Substitutions in a minibinder against a viral A-type inclusion protein

The starting design was a 66-residue minibinder with two helices, set against a mostly helical site on the viral A-type inclusion protein from Spirosomataceae.

Target sequence: MKNLLCTIAIACAVIACGPAPKTDETKTPGSPLDKAEMAVMAVHDETMPQIETMLKLKKQVNARIMKLDSLAGTPAEKIRADEEQAQGRLIVRHLTEADSLMMSWMSGYKGDTLKKLPEADALRYLDGQQKKVDDVKSKINQSIQQANAYLRQ

Starting design: SEREERIRTQIYELLELIFPLKRTYKAIMGSGKLSEEEAKKLKEEYFKTKKEIEDGVDELFKKLAQ

Folding the sequences together gives this model.
């Protein structure tokens, strides 16, 4: 706890005390390495708002699963409710897995090591990261689409 | 569960600190305006802070897995 509070205070001080750098005036934005890293980060930045959407959808699907527990009537109705609950649990699992992929990607991204590598190795690393973050985006989009389809049926 | 979602929120909050911390560090270090002593101190504080964040994230992942 004290370490987390100290970490937050230091991060805030660095952000607050630093100059307000604007990227449109920097002198080095054209290097191949910078461009590749910016492309990877652009996918991350555009995908992050969807994390809130996934949380809302997960809550809605779980609420439907809970409601189905209370609606059992005839044997046929119970069979349909069981099937819809199983589908809902799969949707929740896909949302959770997609969310975990983003957290895992963010935790595993080793941007600090790029300057220590030969340029070819750094570009190869960023190419791999581009593929990983694109896959994370794809999984998030698919999980949202599947959840929306489930909730609208 | 509420516990699970709270832990996930804490993980995202910590991970989101790493990216602006790195951008600020790179901008200040690349400015050429720091003395050798100031650059050394900033580098030490950056890597210390980053390690603390990463350790906190690892601990939260362990709690999430329970």
């Amino acid at each position: 706890m004290k370490n987390l509070l100290c970490t937050i205070a230091i991060a805030c001080a660095v952000i607050a005390c630093g100059p307000a750098p604007k990227t449109d005036e920097t002198k080095t934005p054209g290097s191949p390495l910078d461009k590749a890293e910016m492309a990877v980060m652009a996918v991350h930045d555009e995908t992050m708002p969807q994390i809130e959407t996934m949380l809302k959808l997960k809550k809605q699907v779980n609420a439907r699963i809970m409601k189905l527990d209370s609606l059992a009537g005839t044997p046929a109705e119970k069979i349909r409710a069981d099937e819809e609950q199983a589908q809902g649990r799969l949707i929740v699992r896909h949302l959770t897995e997609a969310d975990s992929l983003m957290m895992s990607w963010m935790s595993g991204y080793k941007g600090d090591t790029l300057k220590k590598l030969p340029e070819a190795d750094a570009l190869r690393y960023l190419d791999g990261q581009q593929k990983k973050v694109d896959d994370v985006k794809s999984k998030i989009n698919q999980s949202i689409q599947q959840a929306n389809a489930y909730l609208r049926q | 569960s509420e516990r699970e979602e709270r832990i996930r929120t804490q993980i995202y909050e910590l991970l989101e600190l790493i990216f602006p911390l790195k951008r600020t560090y790179k901008a200040i270090m690349g400015s050429g305006k720091l003395s050798e002593e100031e650059a050394k101190k900033l580098k030490e504080e950056y890597f210390k802070t980053k390690k603390e964040i990463e350790d906190g994230v690892d601990e939260l992942f362990k709690k999430l897995a329970q």

The binder's first helix laid Ile11, Tyr12, Leu15 and Phe19 across a hydrophobic patch around target Met48, Met103 and Met106, with salt bridges on either side. Its second helix reached target Asp112 and Met103. All structures and binding outcomes here were computed, not measured. Each round modified the template, meaning the best design so far.

Round 1 made p.Lys22Tyr in the first helix, where the lysine had paired with target Glu37 and hydrogen-bonded to the backbone of target Gly111. Predicted affinity rose sharply, and the variant became the template. In a shifted pose, the tyrosine hydrogen-bonded to both partners and packed against target Glu37, Gly111 and Asp112. The ring probably added buried surface while preserving polar contacts.

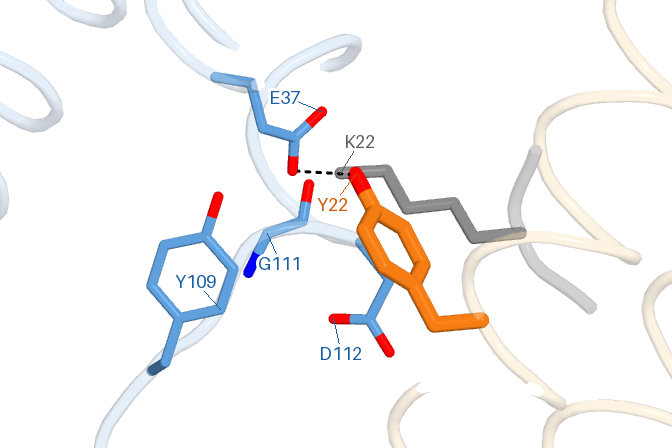
Binder p.Lys22Tyr with target Glu37, Tyr109, Gly111 and Asp112, showing the old side chain in gray, the new in orange and the target's in blue. Here and below, any dashes link polar atoms that lie close in one sampled model; the text counts only contacts that most of the models share.

Round 2 tested p.Lys33Ile + p.Tyr46Glu. Binder Lys33, in the loop, had grazed target Pro19 to Pro21, while second-helix Tyr46 had packed against and hydrogen-bonded to target Asp112. Predicted affinity was far lower, and the template stayed. No reliable pose emerged. Glutamate may have been repelled by target Asp112, although the substitutions were not separated.

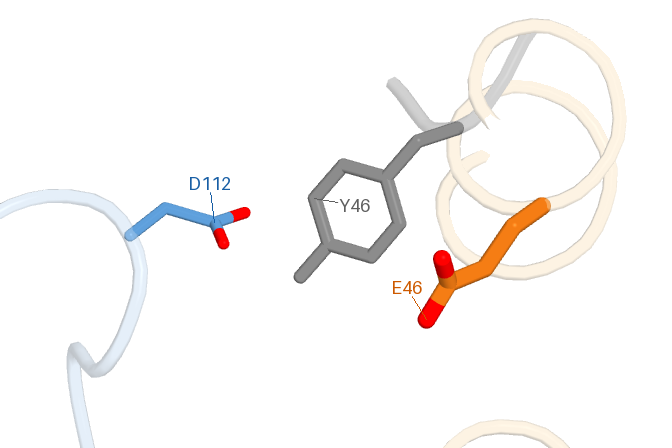
Binder p.Tyr46Glu beside target Asp112.

Round 3 combined p.Tyr12Glu + p.Arg23Lys. The tyrosine had lain among target Met48, Ile51, Met102, Met103 and Met106 and hydrogen-bonded to target Asp99; the arginine had paired with target Asp45. The pair was predicted to weaken binding greatly and was dropped. The binder could not be placed with confidence. Burying a charge among methionines was a plausible cause, though the lysine may have contributed.

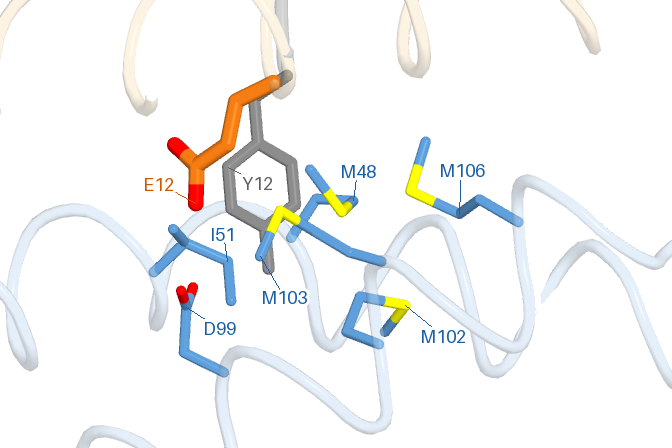
Binder p.Tyr12Glu laid onto the earlier pose, with target Met48, Asp99, Met103 and Met106.

Round 4 introduced p.Tyr12Phe + p.Phe47Tyr. Binder Tyr12 had occupied the methionine patch, and second-helix Phe47 had rested on target Asp112. Predicted affinity was higher, and both substitutions entered the template. Binder Phe12 kept the packing without the hydrogen bonds to target Asp99, while the new tyrosine bonded to the backbone of target Asp112. The hydroxyl at position 12 thus seemed dispensable, but either change could have supplied the gain.

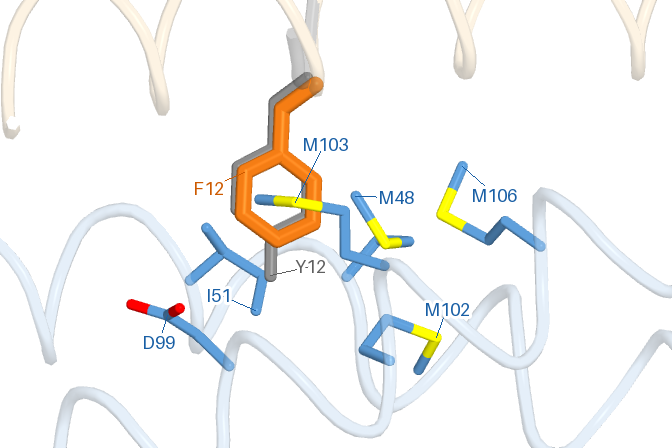
Binder p.Tyr12Phe among target Met48, Ile51, Asp99, Met102, Met103 and Met106.

In round 5, p.Thr49Ile replaced a second-helix threonine that had brushed target Thr7 and Ile8. Predicted affinity fell steeply, so threonine stayed. The isoleucine only grazed target Thr7. Elsewhere, binder Glu16 lost its packing against target Met106, as did binder Phe61 against target Met103. The local contacts did not explain so large an effect.

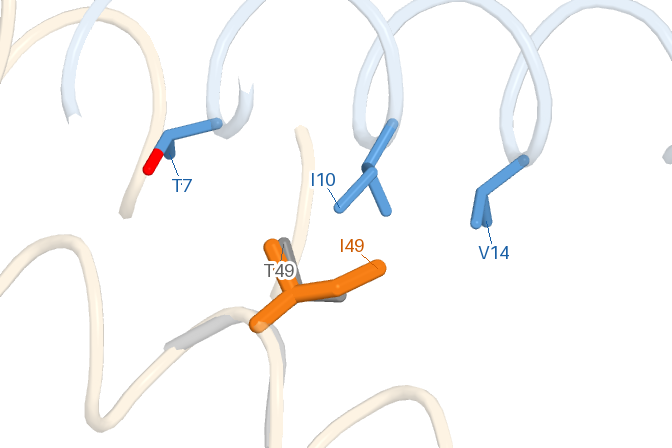
Binder p.Thr49Ile near target Thr7, Ile10 and Val14, with the old binder laid onto the new pose.

Round 6 made p.Asp55Glu at a second-helix position with no lasting target contact. Predicted affinity was essentially unchanged, and the template was kept. Glutamate also found no partner, consistent with a conservative change outside the interface.

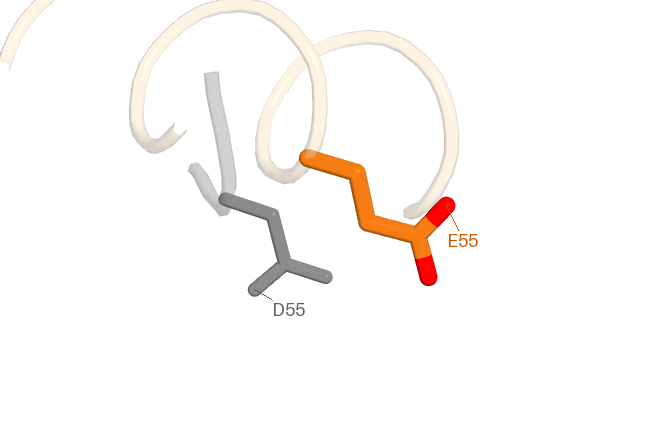
Binder p.Asp55Glu, with no target residue near enough to draw.

Round 7 tried p.Lys26Arg, where the first-helix lysine had bridged target Asp34 and Glu37. This was predicted to weaken binding substantially and was discarded. The pose moved, arginine paired only with target Glu37, and binder Leu15 came away from target Ser107. The bulkier guanidinium perhaps fitted less well between the acids.

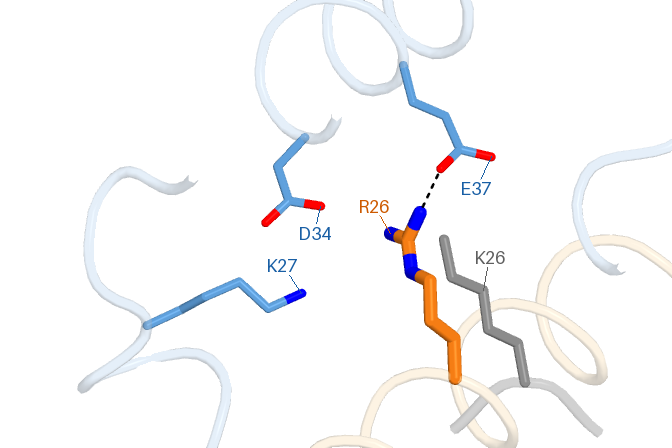
Binder p.Lys26Arg with target Lys27, Asp34 and Glu37.

Round 8 applied p.Phe12Ile + p.Glu16Lys to the first helix. The phenylalanine had filled the methionine patch, and the glutamate had lain against target Met48 and Met106. A large fall in predicted affinity left the template as it was. Isoleucine reached only target Ile51 and Met103, while lysine kept target Met48 and formed a salt bridge with target Glu52. Lost packing, possibly at both positions, seemed to outweigh the new bridge.

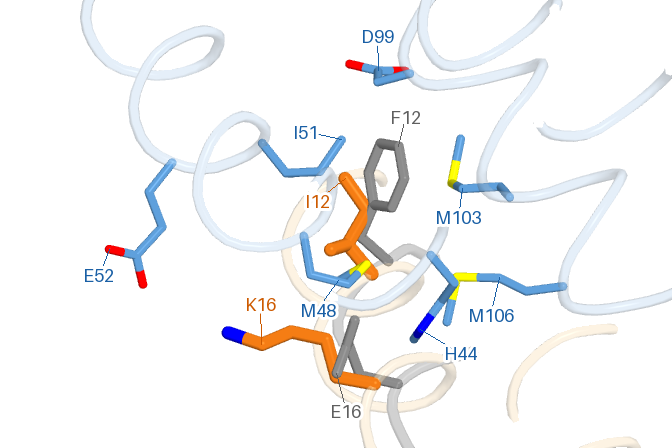
Binder p.Phe12Ile + p.Glu16Lys with target Met48, Ile51, Glu52, Met103 and Met106.

In round 9, p.Leu14Phe altered a first-helix leucine that had touched target Met1. Predicted affinity held about level, and leucine was retained. The ring met target Leu4 and Ile8, outside the main site, where packing apparently counted for little.

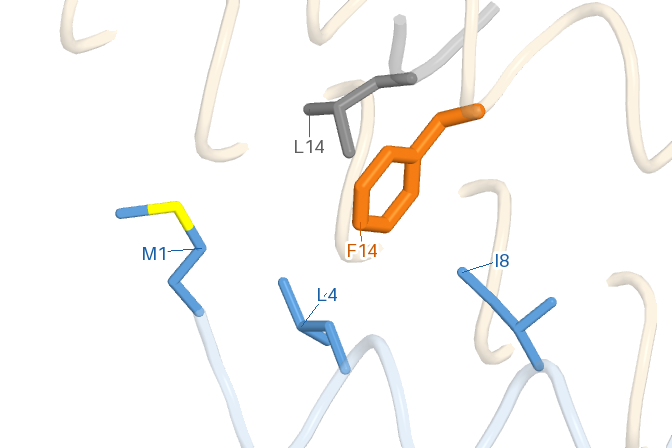
Binder p.Leu14Phe with target Met1, Leu4 and Ile8.

Round 10 tested p.Phe12Asn, replacing the ring that had packed among the target's methionines, Ile51 and Asp99. Predicted affinity was much lower, and phenylalanine stayed. The variant had no dependable pose. A small polar amide probably could not fill this hydrophobic space.

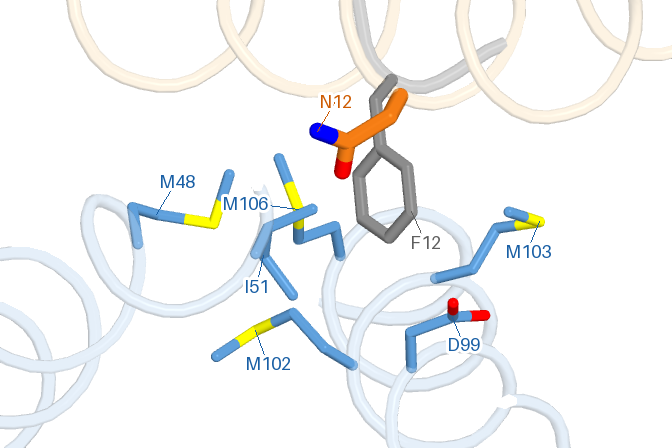
Binder p.Phe12Asn laid onto the earlier pose, with target Met48, Ile51, Met103 and Met106.

Round 11 made p.Leu34Tyr in the loop, where leucine had skimmed target Ile15. Predicted affinity hardly moved, and the substitution was not adopted. Tyrosine only brushed target Gly18 and Pro19, presumably too lightly to matter.

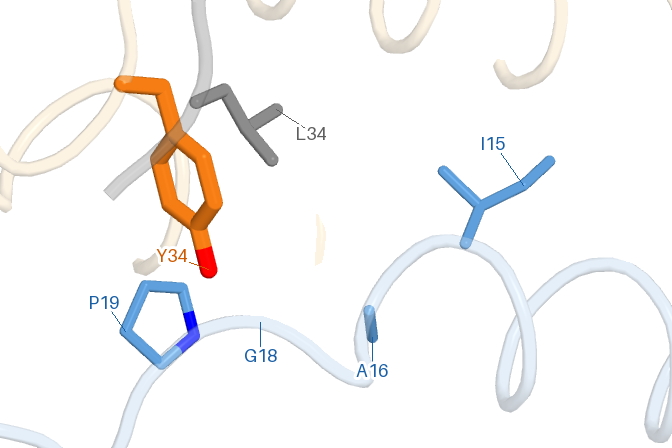
Binder p.Leu34Tyr near target Ile15, Ala16, Gly18 and Pro19.

Round 12 paired p.Ile11Trp + p.Tyr46Asp. The isoleucine had rested on target Met103, and the tyrosine had engaged target Asp112. Predicted affinity fell far below the template's, and neither was kept. The binder's placement became uncertain. Tryptophan may have crowded the patch, or aspartate may have repelled target Asp112, echoing round 2.

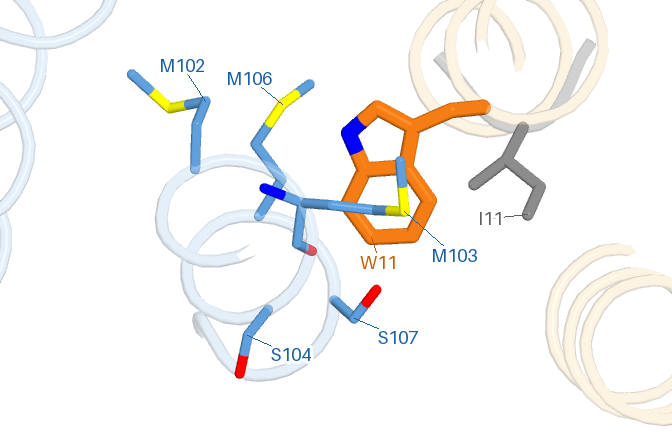
Binder p.Ile11Trp laid onto the earlier pose, with target Met102, Met103, Met106 and Ser107.

Round 13 introduced p.Glu16Leu, where glutamate had lain along target Met48 and Met106. The change was predicted to weaken binding greatly and was set aside. Leucine touched the same methionines, while binder Tyr22 lost contact with target Met41. These contacts explained little, though a polar tip may suit the nearby target His44.

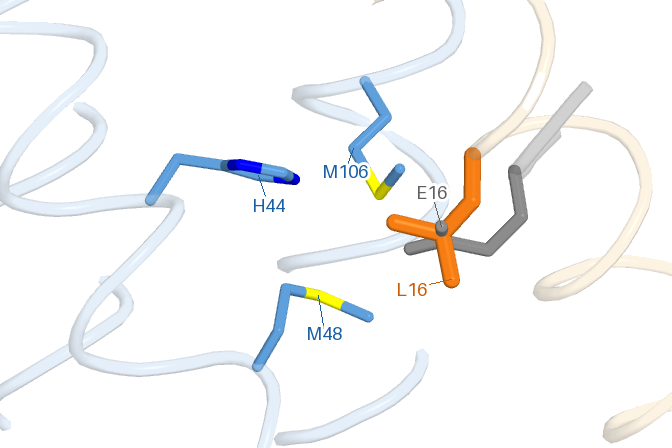
Binder p.Glu16Leu with target His44, Met48 and Met106.

Round 14 combined p.Leu15Gln + p.Phe61Leu. Binder Leu15 had covered target Met103, Met106 and Ser107, and second-helix Phe61 had also met target Met103. Predicted affinity was far lower, so the template stood. No trustworthy pose was found. A polar glutamine and a smaller leucine could each have eroded the hydrophobic cover over target Met103.

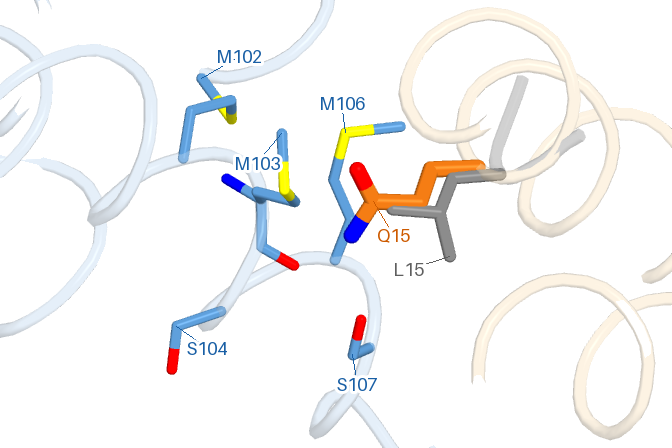
Binder p.Leu15Gln laid onto the earlier pose, with target Met102, Met103, Met106 and Ser107.

In round 15, p.Pro20Lys replaced a first-helix proline that had no persistent target contact. It was predicted to strengthen binding and joined the template. Lysine made no steady contact either, so the cause was probably indirect. Proline interrupts backbone hydrogen bonding, and removing it may have steadied the main binding helix.

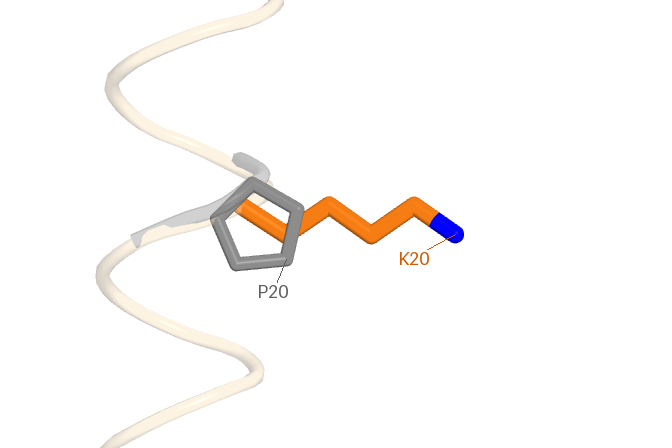
Binder p.Pro20Lys, with no target residue near enough to draw.

Round 16 tried p.Leu34Tyr on the updated template, whose loop leucine had no stable target contact. Predicted affinity was about the same, and leucine remained. Tyrosine likewise found no lasting partner, suggesting that this position lay outside the interface.

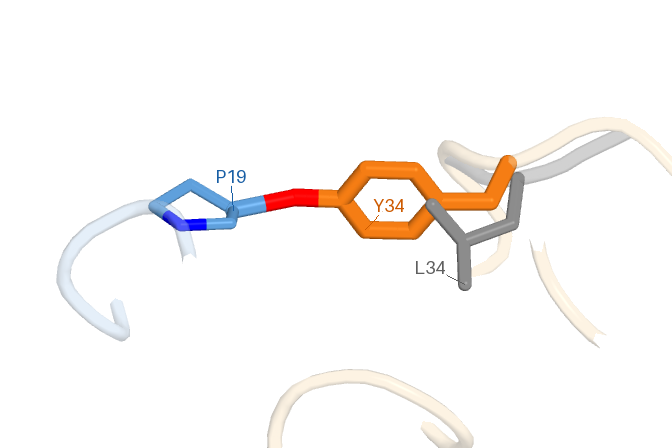
Binder p.Leu34Tyr near target Pro19, with the old binder laid onto the new pose.

The best design was the round 15 template, carrying p.Tyr12Phe + p.Pro20Lys + p.Lys22Tyr + p.Phe47Tyr. Its predicted affinity was far higher than the starting design's, and its interface was modelled with confidence.

Final design: SEREERIRTQIFELLELIFKLYRTYKAIMGSGKLSEEEAKKLKEEYYKTKKEIEDGVDELFKKLAQ

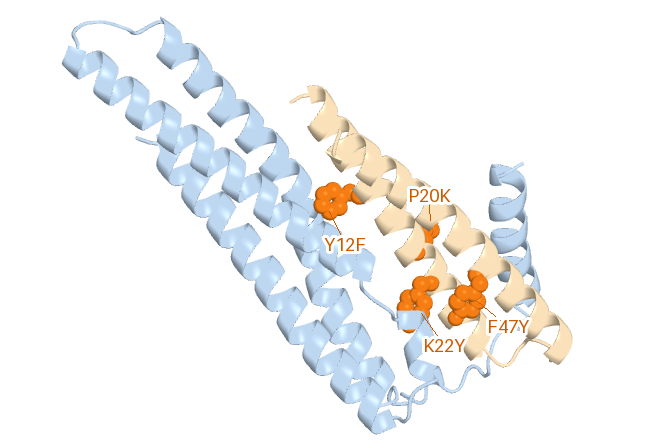
The final complex, with the target pale blue, the binder pale orange and side chains that differ from the start as orange spheres.

The predictions favored a hydrophobic center over the target's methionines: an aromatic ring at binder position 12, supported by binder Ile11, Leu15, Phe19 and Phe61. At the acidic rim, they favored binder Tyr22, packing and hydrogen-bonding at target Glu37 and Gly111, and binder Lys26, bridging target Asp34 and Glu37. Binder Arg8 and Arg23 paired with target Asp99 and Asp45, respectively, and binder Tyr46, Tyr47 and Lys50 gathered around target Asp112. Binder Glu16, hydrogen-bonded to target His44 in the final model, was preferred to leucine.

The predictions argued against proline at binder position 20, a small polar residue at 12, arginine at 26 and, for unclear reasons, isoleucine at 49. Acids at 12 or 46, tryptophan at 11, glutamine at 15 and leucine at 61 also looked worth avoiding, though each was tested only alongside another substitution.